Interviewer: The target is a bacterial nucleotidyltransferase: MIDISSLKKAAASLERAVSRAKQSPRDTELRDAVIQRFECTYELCWKMLKRQLEAESANPSEIDGLSFKDLLRQGAERGIVRDVEVWFVYRDQRNITAHVYDEKKAASVYQTACQFLEDAQLLLKALEGRQK

The starting binder is: DDDDEDDLEEEEEKLKKYIKFYIKKIEKSIENAIDVIEDAEDDDDDDDDDESAREIVEIIIKMIKKYKEILKEFIEQYKEVRRRRRRRQ

Structure prediction before any mutation:
């Protein structure tokens, strides 16, 4: 069994940030806060998925060497990840945040972060169900 | 040439914008870390909240370190552009 409490906390923080930003849609400080929490929560989603797969694997070292894409595909094979293709979109948008981005890209990442919240919550629910 | 002066001015303004951008990224990361720490202080069971909070803060610190290295690179470029503009002025 793995501890998913950090993902729970990060997703809750992202949810609060999204709620505040939607109430003040012209506030770029609130938008930027959402983008930062997207980055952090995305990393925790990957980290928790990796830990879960390692815990279920007879040979955890094989999981350690997987790329993000291979990790997601294995998660889908085991029923933990429902829509692999949308997670590729989240990865691409997270990579945009690693560099300077203009207002158009910031708006795009923000929209993706709002969608991502729902899939992060679905992943969290799937992980919770596997902690028996 | 006048184009060279305009190029240096444009480069200086671009570098200022990039420096401000990465300062903002660091600021937002620190705000998140503070929120996480403050939330952990309100819990009756410190062991579980400490571990969860520590894990989130470690990710944020890694992000800050990355932004800090990028920021240092742009600051060095900015200082060089400023030196070149002073010599031409």
């Amino acid at each position: 069994m793995i501890d998913i409490s950090s993902l729970k906390k990060a997703a809750a923080s992202l949810e609060r940030a999204v709620s505040r930003a939607k109430q003040s849609p012209r506030d770029t400080e609130l938008r930027d806060a959402v983008i930062q929490r997207f980055e952090c929560t995305y990393e925790l989603c990957w980290k928790m998925l990796k830990r879960q797969l390692e815990a279920e694997s007879a040979n955890p070292s094989e999981i350690d060497g997987l790329s993000f894409k291979d990790l997601l595909r294995q998660g889908a094979e085991r029923g933990i990840v429902r829509d692999v293709e949308v997670w590729f979109v989240y990865r691409d948008q997270r990579n945009i945040t690693a560099h300077v981005y203009d207002e158009k890209k910031a708006a795009s990442v923000y929209q993706t972060a709002c969608q991502f919240l729902e899939d992060a919550q679905l992943l969290l629910k799937a992980l919770e169900g596997r902690q028996k | 040439d006048d184009d060279d002066e305009d190029d240096l001015e444009e480069e200086e303004e671009k570098l200022k914008k990039y420096i401000k951008f990465y300062i903002k990224k660091i600021e937002k990361s620190i705000e998140n870390a503070i929120d996480v720490i403050e939330d952990a202080e309100d819990d009756d069971d410190d062991d579980d909240d400490d571990e969860s909070a520590r894990e989130i803060v470690e990710i944020i610190i890694k992000m800050i370190k990355k932004y800090k290295e990028i920021l240092k690179e742009f600051i060095e470029q900015y200082k060089e552009v400023r030196r070149r503009r002073r010599r031409r002025q």

All structures and binding outcomes here are computed predictions, not measurements.

Is the target predicted to be bound less tightly after F21S and I59F?

Designer: Yes, far less tightly. The binder's Phe21, in helix 1, starts against target His99, Val100 and Tyr101, and its Ile59, in helix 2, against target Glu43 and Leu44. The mutant cannot be placed reliably, so neither change can be singled out. The starting design remains our baseline, which only an improvement replaces.

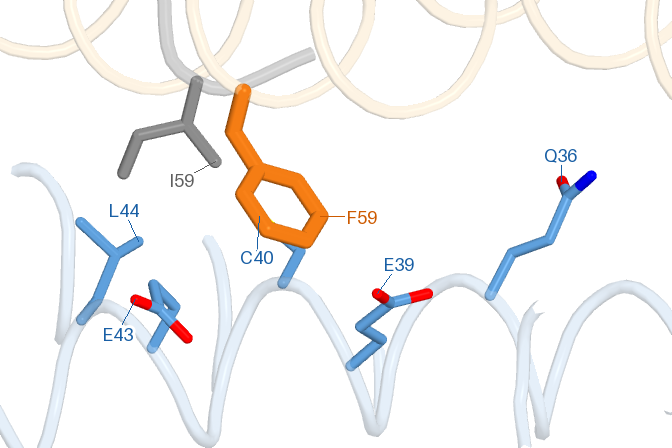
I59F near target Cys40, Glu43 and Leu44, with the old side chain gray, the new one orange and target residues blue. Here and below, any dashes link polar atoms that lie close in one sampled model; a bond that most other predictions lack is treated as absent in the text.

Interviewer: Would N32W bind better or worse than the baseline?

Designer: Better, by prediction, so it is carried forward. In helix 1, Asn32 touches target Gln36 and Arg37, hydrogen bonding to the former. Tryptophan gives up that bond but covers both and reaches target Cys40. Its broad ring plausibly buries more surface.

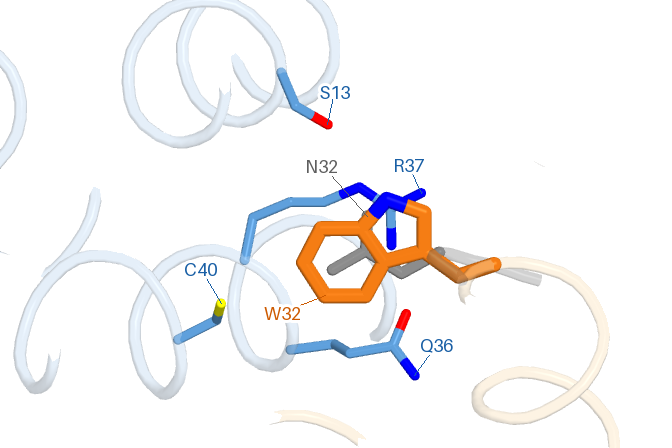
N32W with target Gln36, Arg37 and Cys40.

Interviewer: In which direction does K66R push binding?

Designer: Nowhere; predicted binding stays put. Either positive side chain forms a salt bridge from helix 2 to target Glu39.

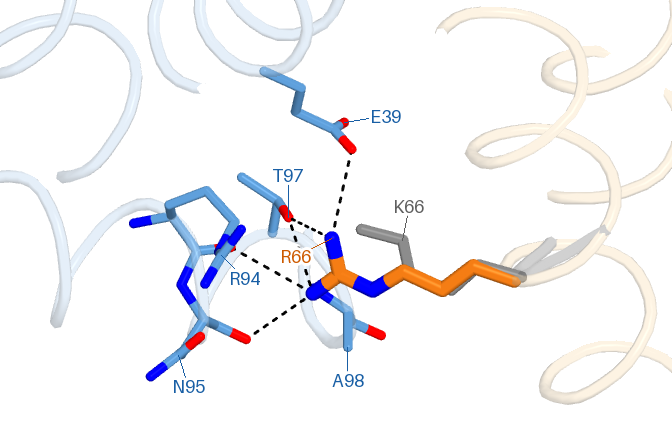
K66R with target Glu39, Arg94 and Ala98.

Interviewer: After K28L and I56M, how well does it bind?

Designer: Less well, the prediction says. In helix 1, Lys28 grazes target Glu29 and Gln36, while leucine grazes only the latter. In helix 2, Met56 adds target Lys9 and Ala10 to isoleucine's contact with Ser6. Losing a positive charge near a glutamate may hurt, but this mutant doesn't separate the changes.

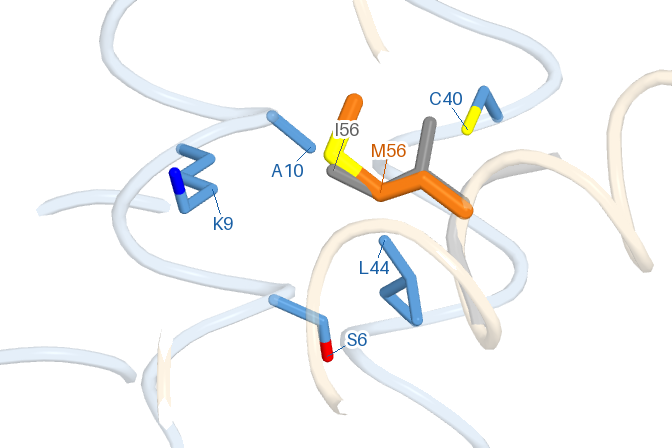
I56M with target Ser6, Lys9 and Ala10.

Interviewer: Do S29L and K66R improve binding?

Designer: No, they're predicted to be roughly neutral. Helix 1's Ser29 hydrogen bonds to target Gln36, and leucine rests against it instead, perhaps an even trade. The binder's Arg66 keeps the bridge to target Glu39 but approaches the target's similarly charged Arg94.

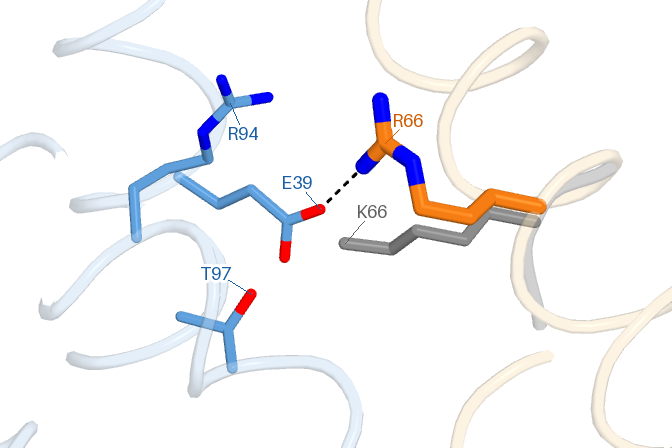
K66R with target Glu39, Arg94 and Thr97.

Interviewer: Is D48Q going to bind worse?

Designer: No, about equally, as modelled. Asp48, in the binder's loop, sits near another negative charge, target Asp3. Glutamine removes that pairing and hydrogen bonds to target Ser5, without evident benefit.

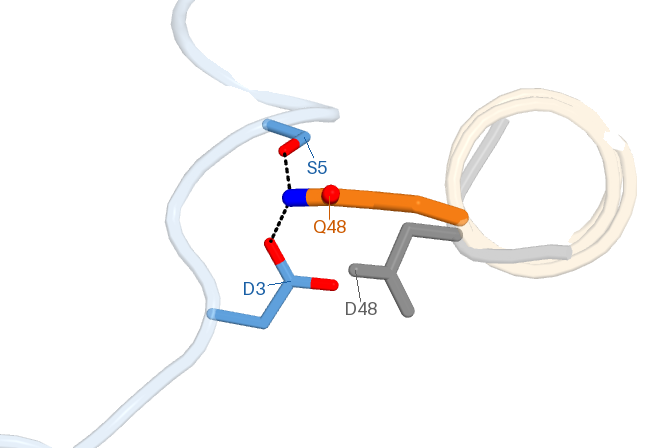
D48Q with target Asp3 and Ser5.

Interviewer: Will the target be held less tightly after S52A?

Designer: No, the predicted hold is about equally tight. Helix 2's Ser52 lies against target Ser5, Ser6 and Lys9. Alanine keeps the serine contacts, and the binder's Ile56 picks up target Lys9 and Ala10, possibly offsetting a lost salt bridge from binder Asp49 to that lysine.

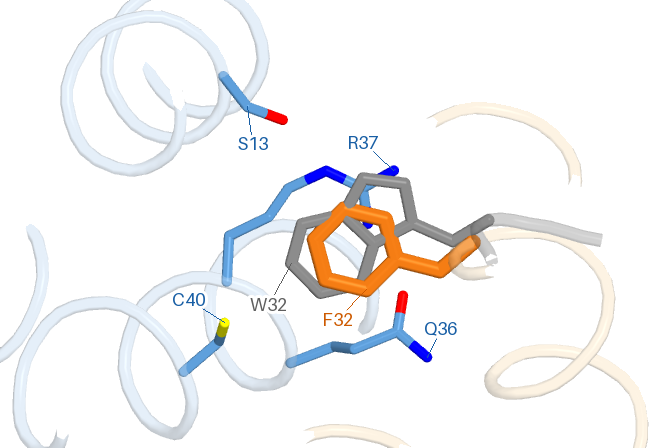
S52A with target Ser5, Ser6 and Lys9.

Interviewer: Would W32F with K66R bind better or worse?

Designer: Neither; it's predicted to be about the same. Phenylalanine meets target Gln36, Arg37 and Cys40 as tryptophan does, suggesting a smaller aromatic ring suffices. The binder's Arg66 again pairs with target Glu39 near Arg94.

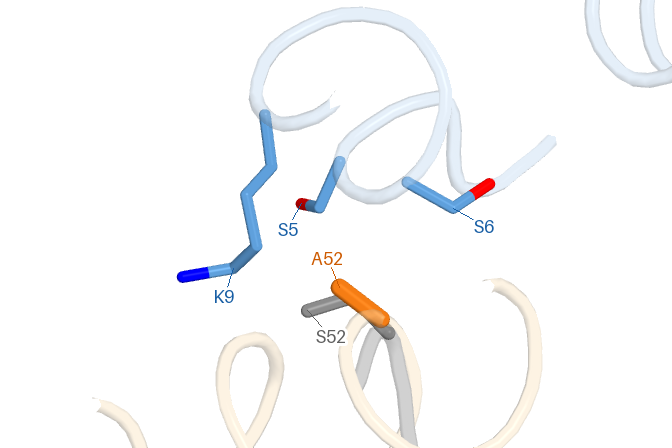
W32F with target Gln36, Arg37 and Cys40.

Interviewer: Which way do F21L and F74Y push binding?

Designer: Neither way, by prediction. Binder Leu21 keeps target Tyr101 but loses Val100, and helix 2's Tyr74 only brushes the Tyr101 that phenylalanine leans on. New contacts elsewhere with target Ala98 may compensate.

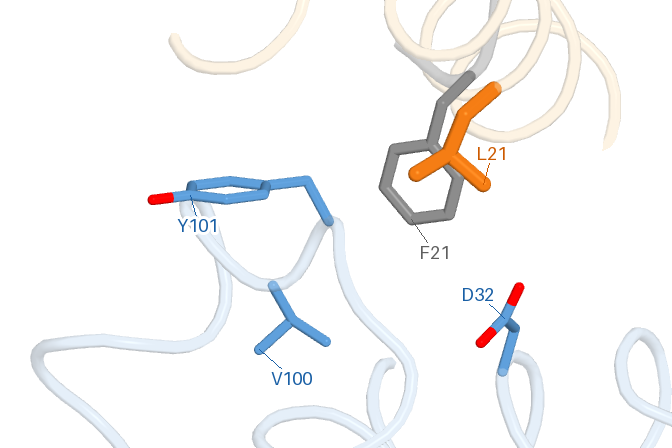
F21L with target Asp32, Val100 and Tyr101.

Interviewer: After Y22Q and D48S, how well does it bind?

Designer: It's expected to bind about as before. In helix 1, glutamine loses Tyr22's contact with target Tyr101 but preserves the hydrogen bond to target Ala98's backbone. Binder Ser48 drops the charge near target Asp3 and hydrogen bonds to Ser5.

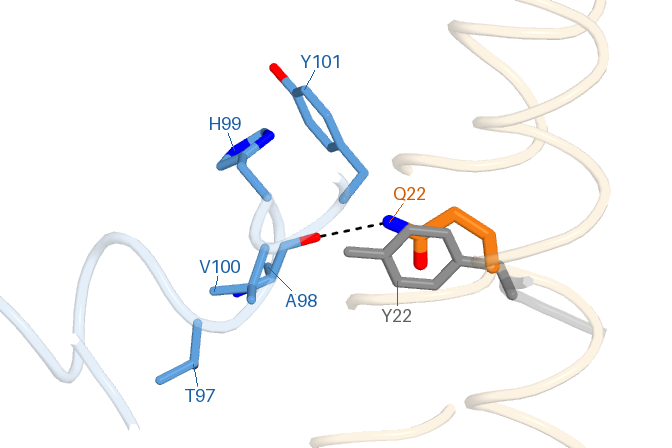
Y22Q with target Ala98 and Tyr101.

Interviewer: Do K25L and D48Q improve binding?

Designer: Yes, predicted binding improves, and both join the baseline. Helix 1's Lys25 only skims target Asp32, Gln36, Glu39 and Val100, whereas leucine settles against Gln36. Binder Gln48 sheds the charge near target Asp3 and brushes Ser5. Since D48Q alone is neutral, K25L probably drives the gain, perhaps because leucine is easier to bury than a charge without a firm partner.

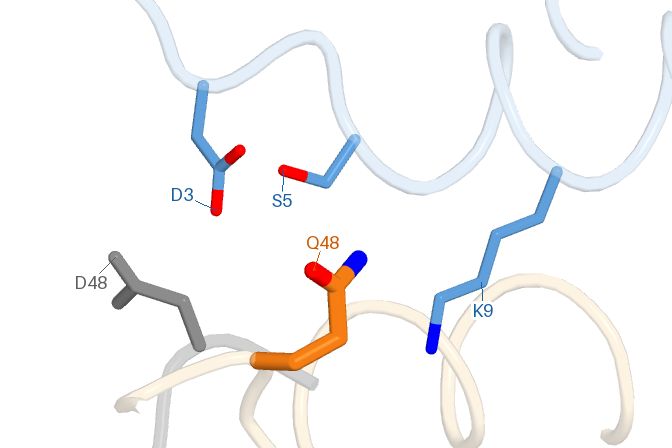
D48Q with target Asp3, Ser5 and Lys9.

Interviewer: Is S29L going to bind worse on this baseline?

Designer: No, about equally in the prediction. Again, nonpolar contact with target Gln36 replaces a hydrogen bond, and either seems acceptable.

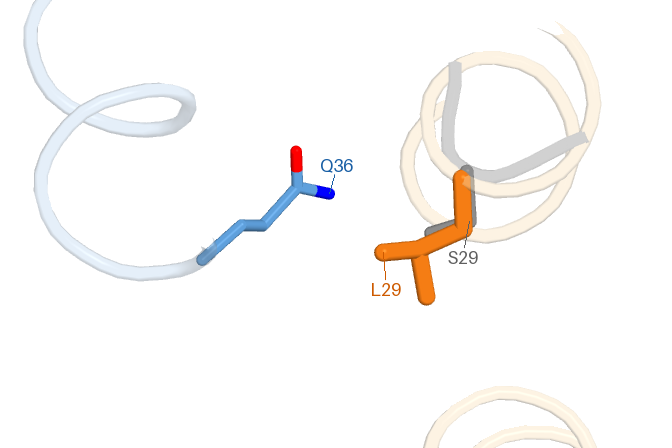
S29L with target Gln36.

Interviewer: Will the target be bound less tightly after K28L and D39E?

Designer: Yes, less tightly, as computed. Binder Leu28 gains contact with target Asp32 and a backbone hydrogen bond to Gln36, but loses lysine's light touch on Glu29. Binder Leu25 also comes off target Gln36. Position 39, in helix 1, has no lasting target contact either way.

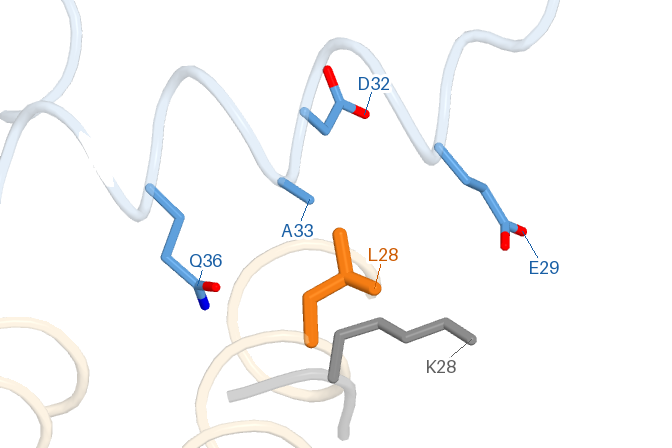
K28L with target Glu29, Asp32 and Gln36.

Interviewer: Would D39E alone bind better or worse?

Designer: Neither; the prediction is about the same, and neither acid engages the target steadily. That points to K28L as the likely cause of the previous loss.

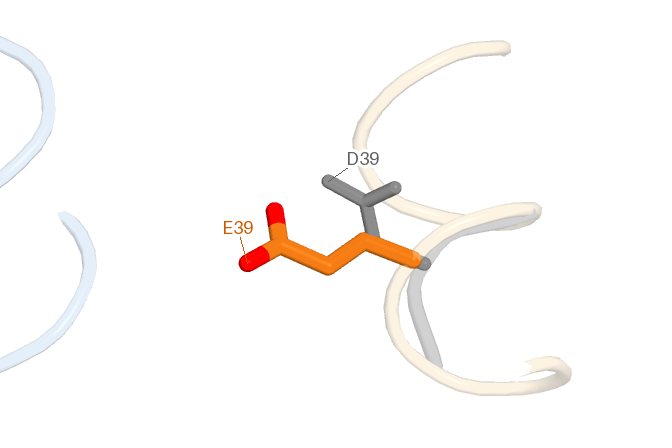
D39E, with no target residue close enough to draw.

Interviewer: Where do D39E and D43E together push binding?

Designer: Nowhere, by prediction. Binder position 39 stays unengaged. In the loop, the longer Glu43 forms a salt bridge to target Lys9 that aspartate lacks, but a bridge exposed to water may be worth little.

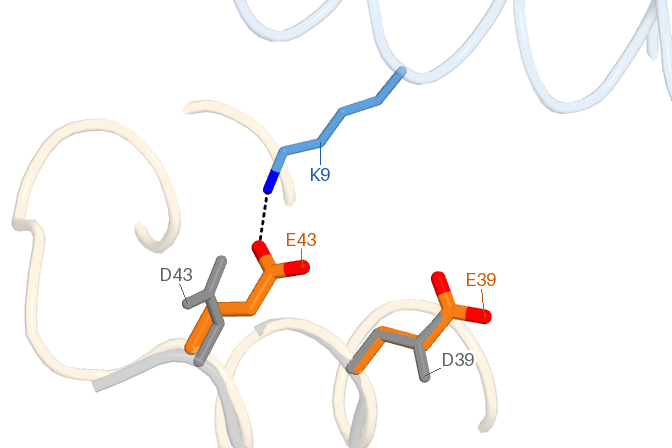
D43E and D39E with target Lys9.

Interviewer: How well does it bind after E51R and K66R?

Designer: About as well as before, as modelled. Helix 2's Glu51 has no steady partner, and arginine merely grazes target Asp3. Binder Arg66 keeps target Glu39, loses Ala98 and nears Arg94.

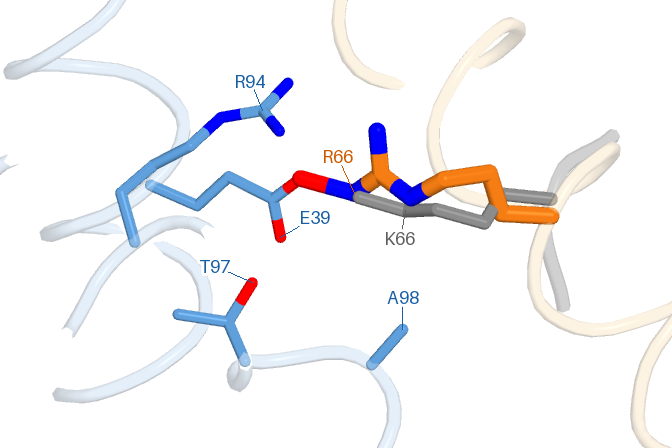
K66R with target Glu39, Arg94 and Ala98.

Interviewer: Does K24R improve binding?

Designer: No, it's predicted to be roughly neutral. Both residues form a salt bridge from helix 1 to target Glu29, so either positive group seems to serve.

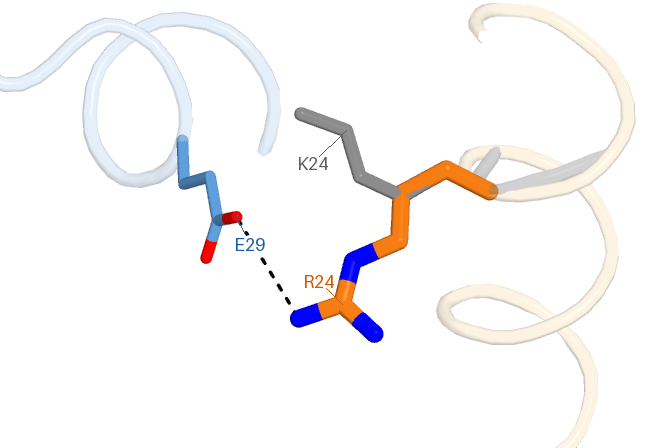
K24R with target Glu29.

Interviewer: Is D42A going to bind worse?

Designer: No, it's expected to bind about equally. Neither side chain at this helix 1 position keeps contact with the target.

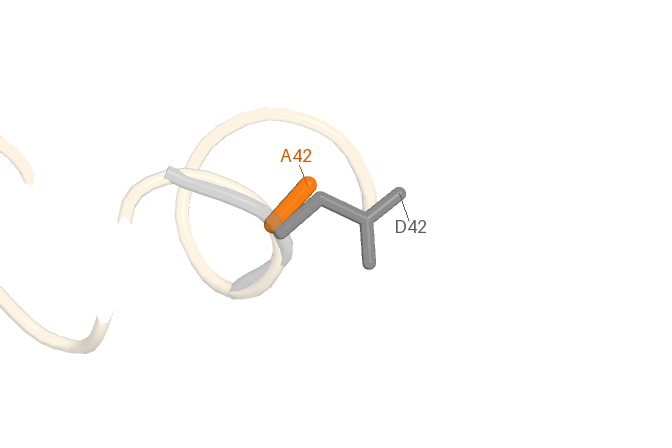
D42A, with no target residue close enough to draw.

Interviewer: Which design comes out best?

Designer: The one carrying N32W, K25L and D48Q, predicted to bind far better than the start, with a confidently modelled interface: DDDDEDDLEEEEEKLKKYIKFYIKLIEKSIEWAIDVIEDAEDDDDDDQDDESAREIVEIIIKMIKKYKEILKEFIEQYKEVRRRRRRRQ

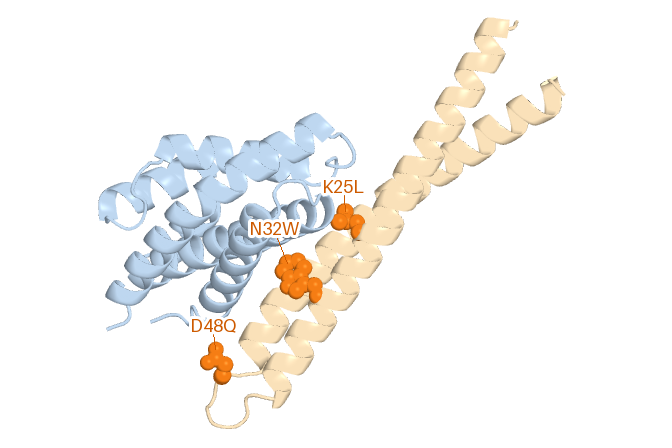
The final complex, with the target pale blue, the binder pale orange and the K25L, N32W and D48Q side chains as orange spheres.

Interviewer: What does this target want from a binder?

Designer: The predictions favor nonpolar cover around target Gln36: an aromatic ring at binder position 32, reaching target Arg37 and Cys40, and leucine at binder position 25. Alongside, the binder's Ile59 and Met63 lie on the same target helix, while its aromatic Tyr18, Phe21, Tyr22 and Phe74 gather around target Tyr101.

The favored design also pairs charges. Lysine or arginine at binder positions 24 and 66 meets target Glu29 and Glu39, respectively, and binder Glu55 meets target Arg51.

The predictions argue against replacing the binder's Lys28 with leucine, and against combining serine at 21 with phenylalanine at 59. Extra polar contacts from the binder's loop bring little on their own.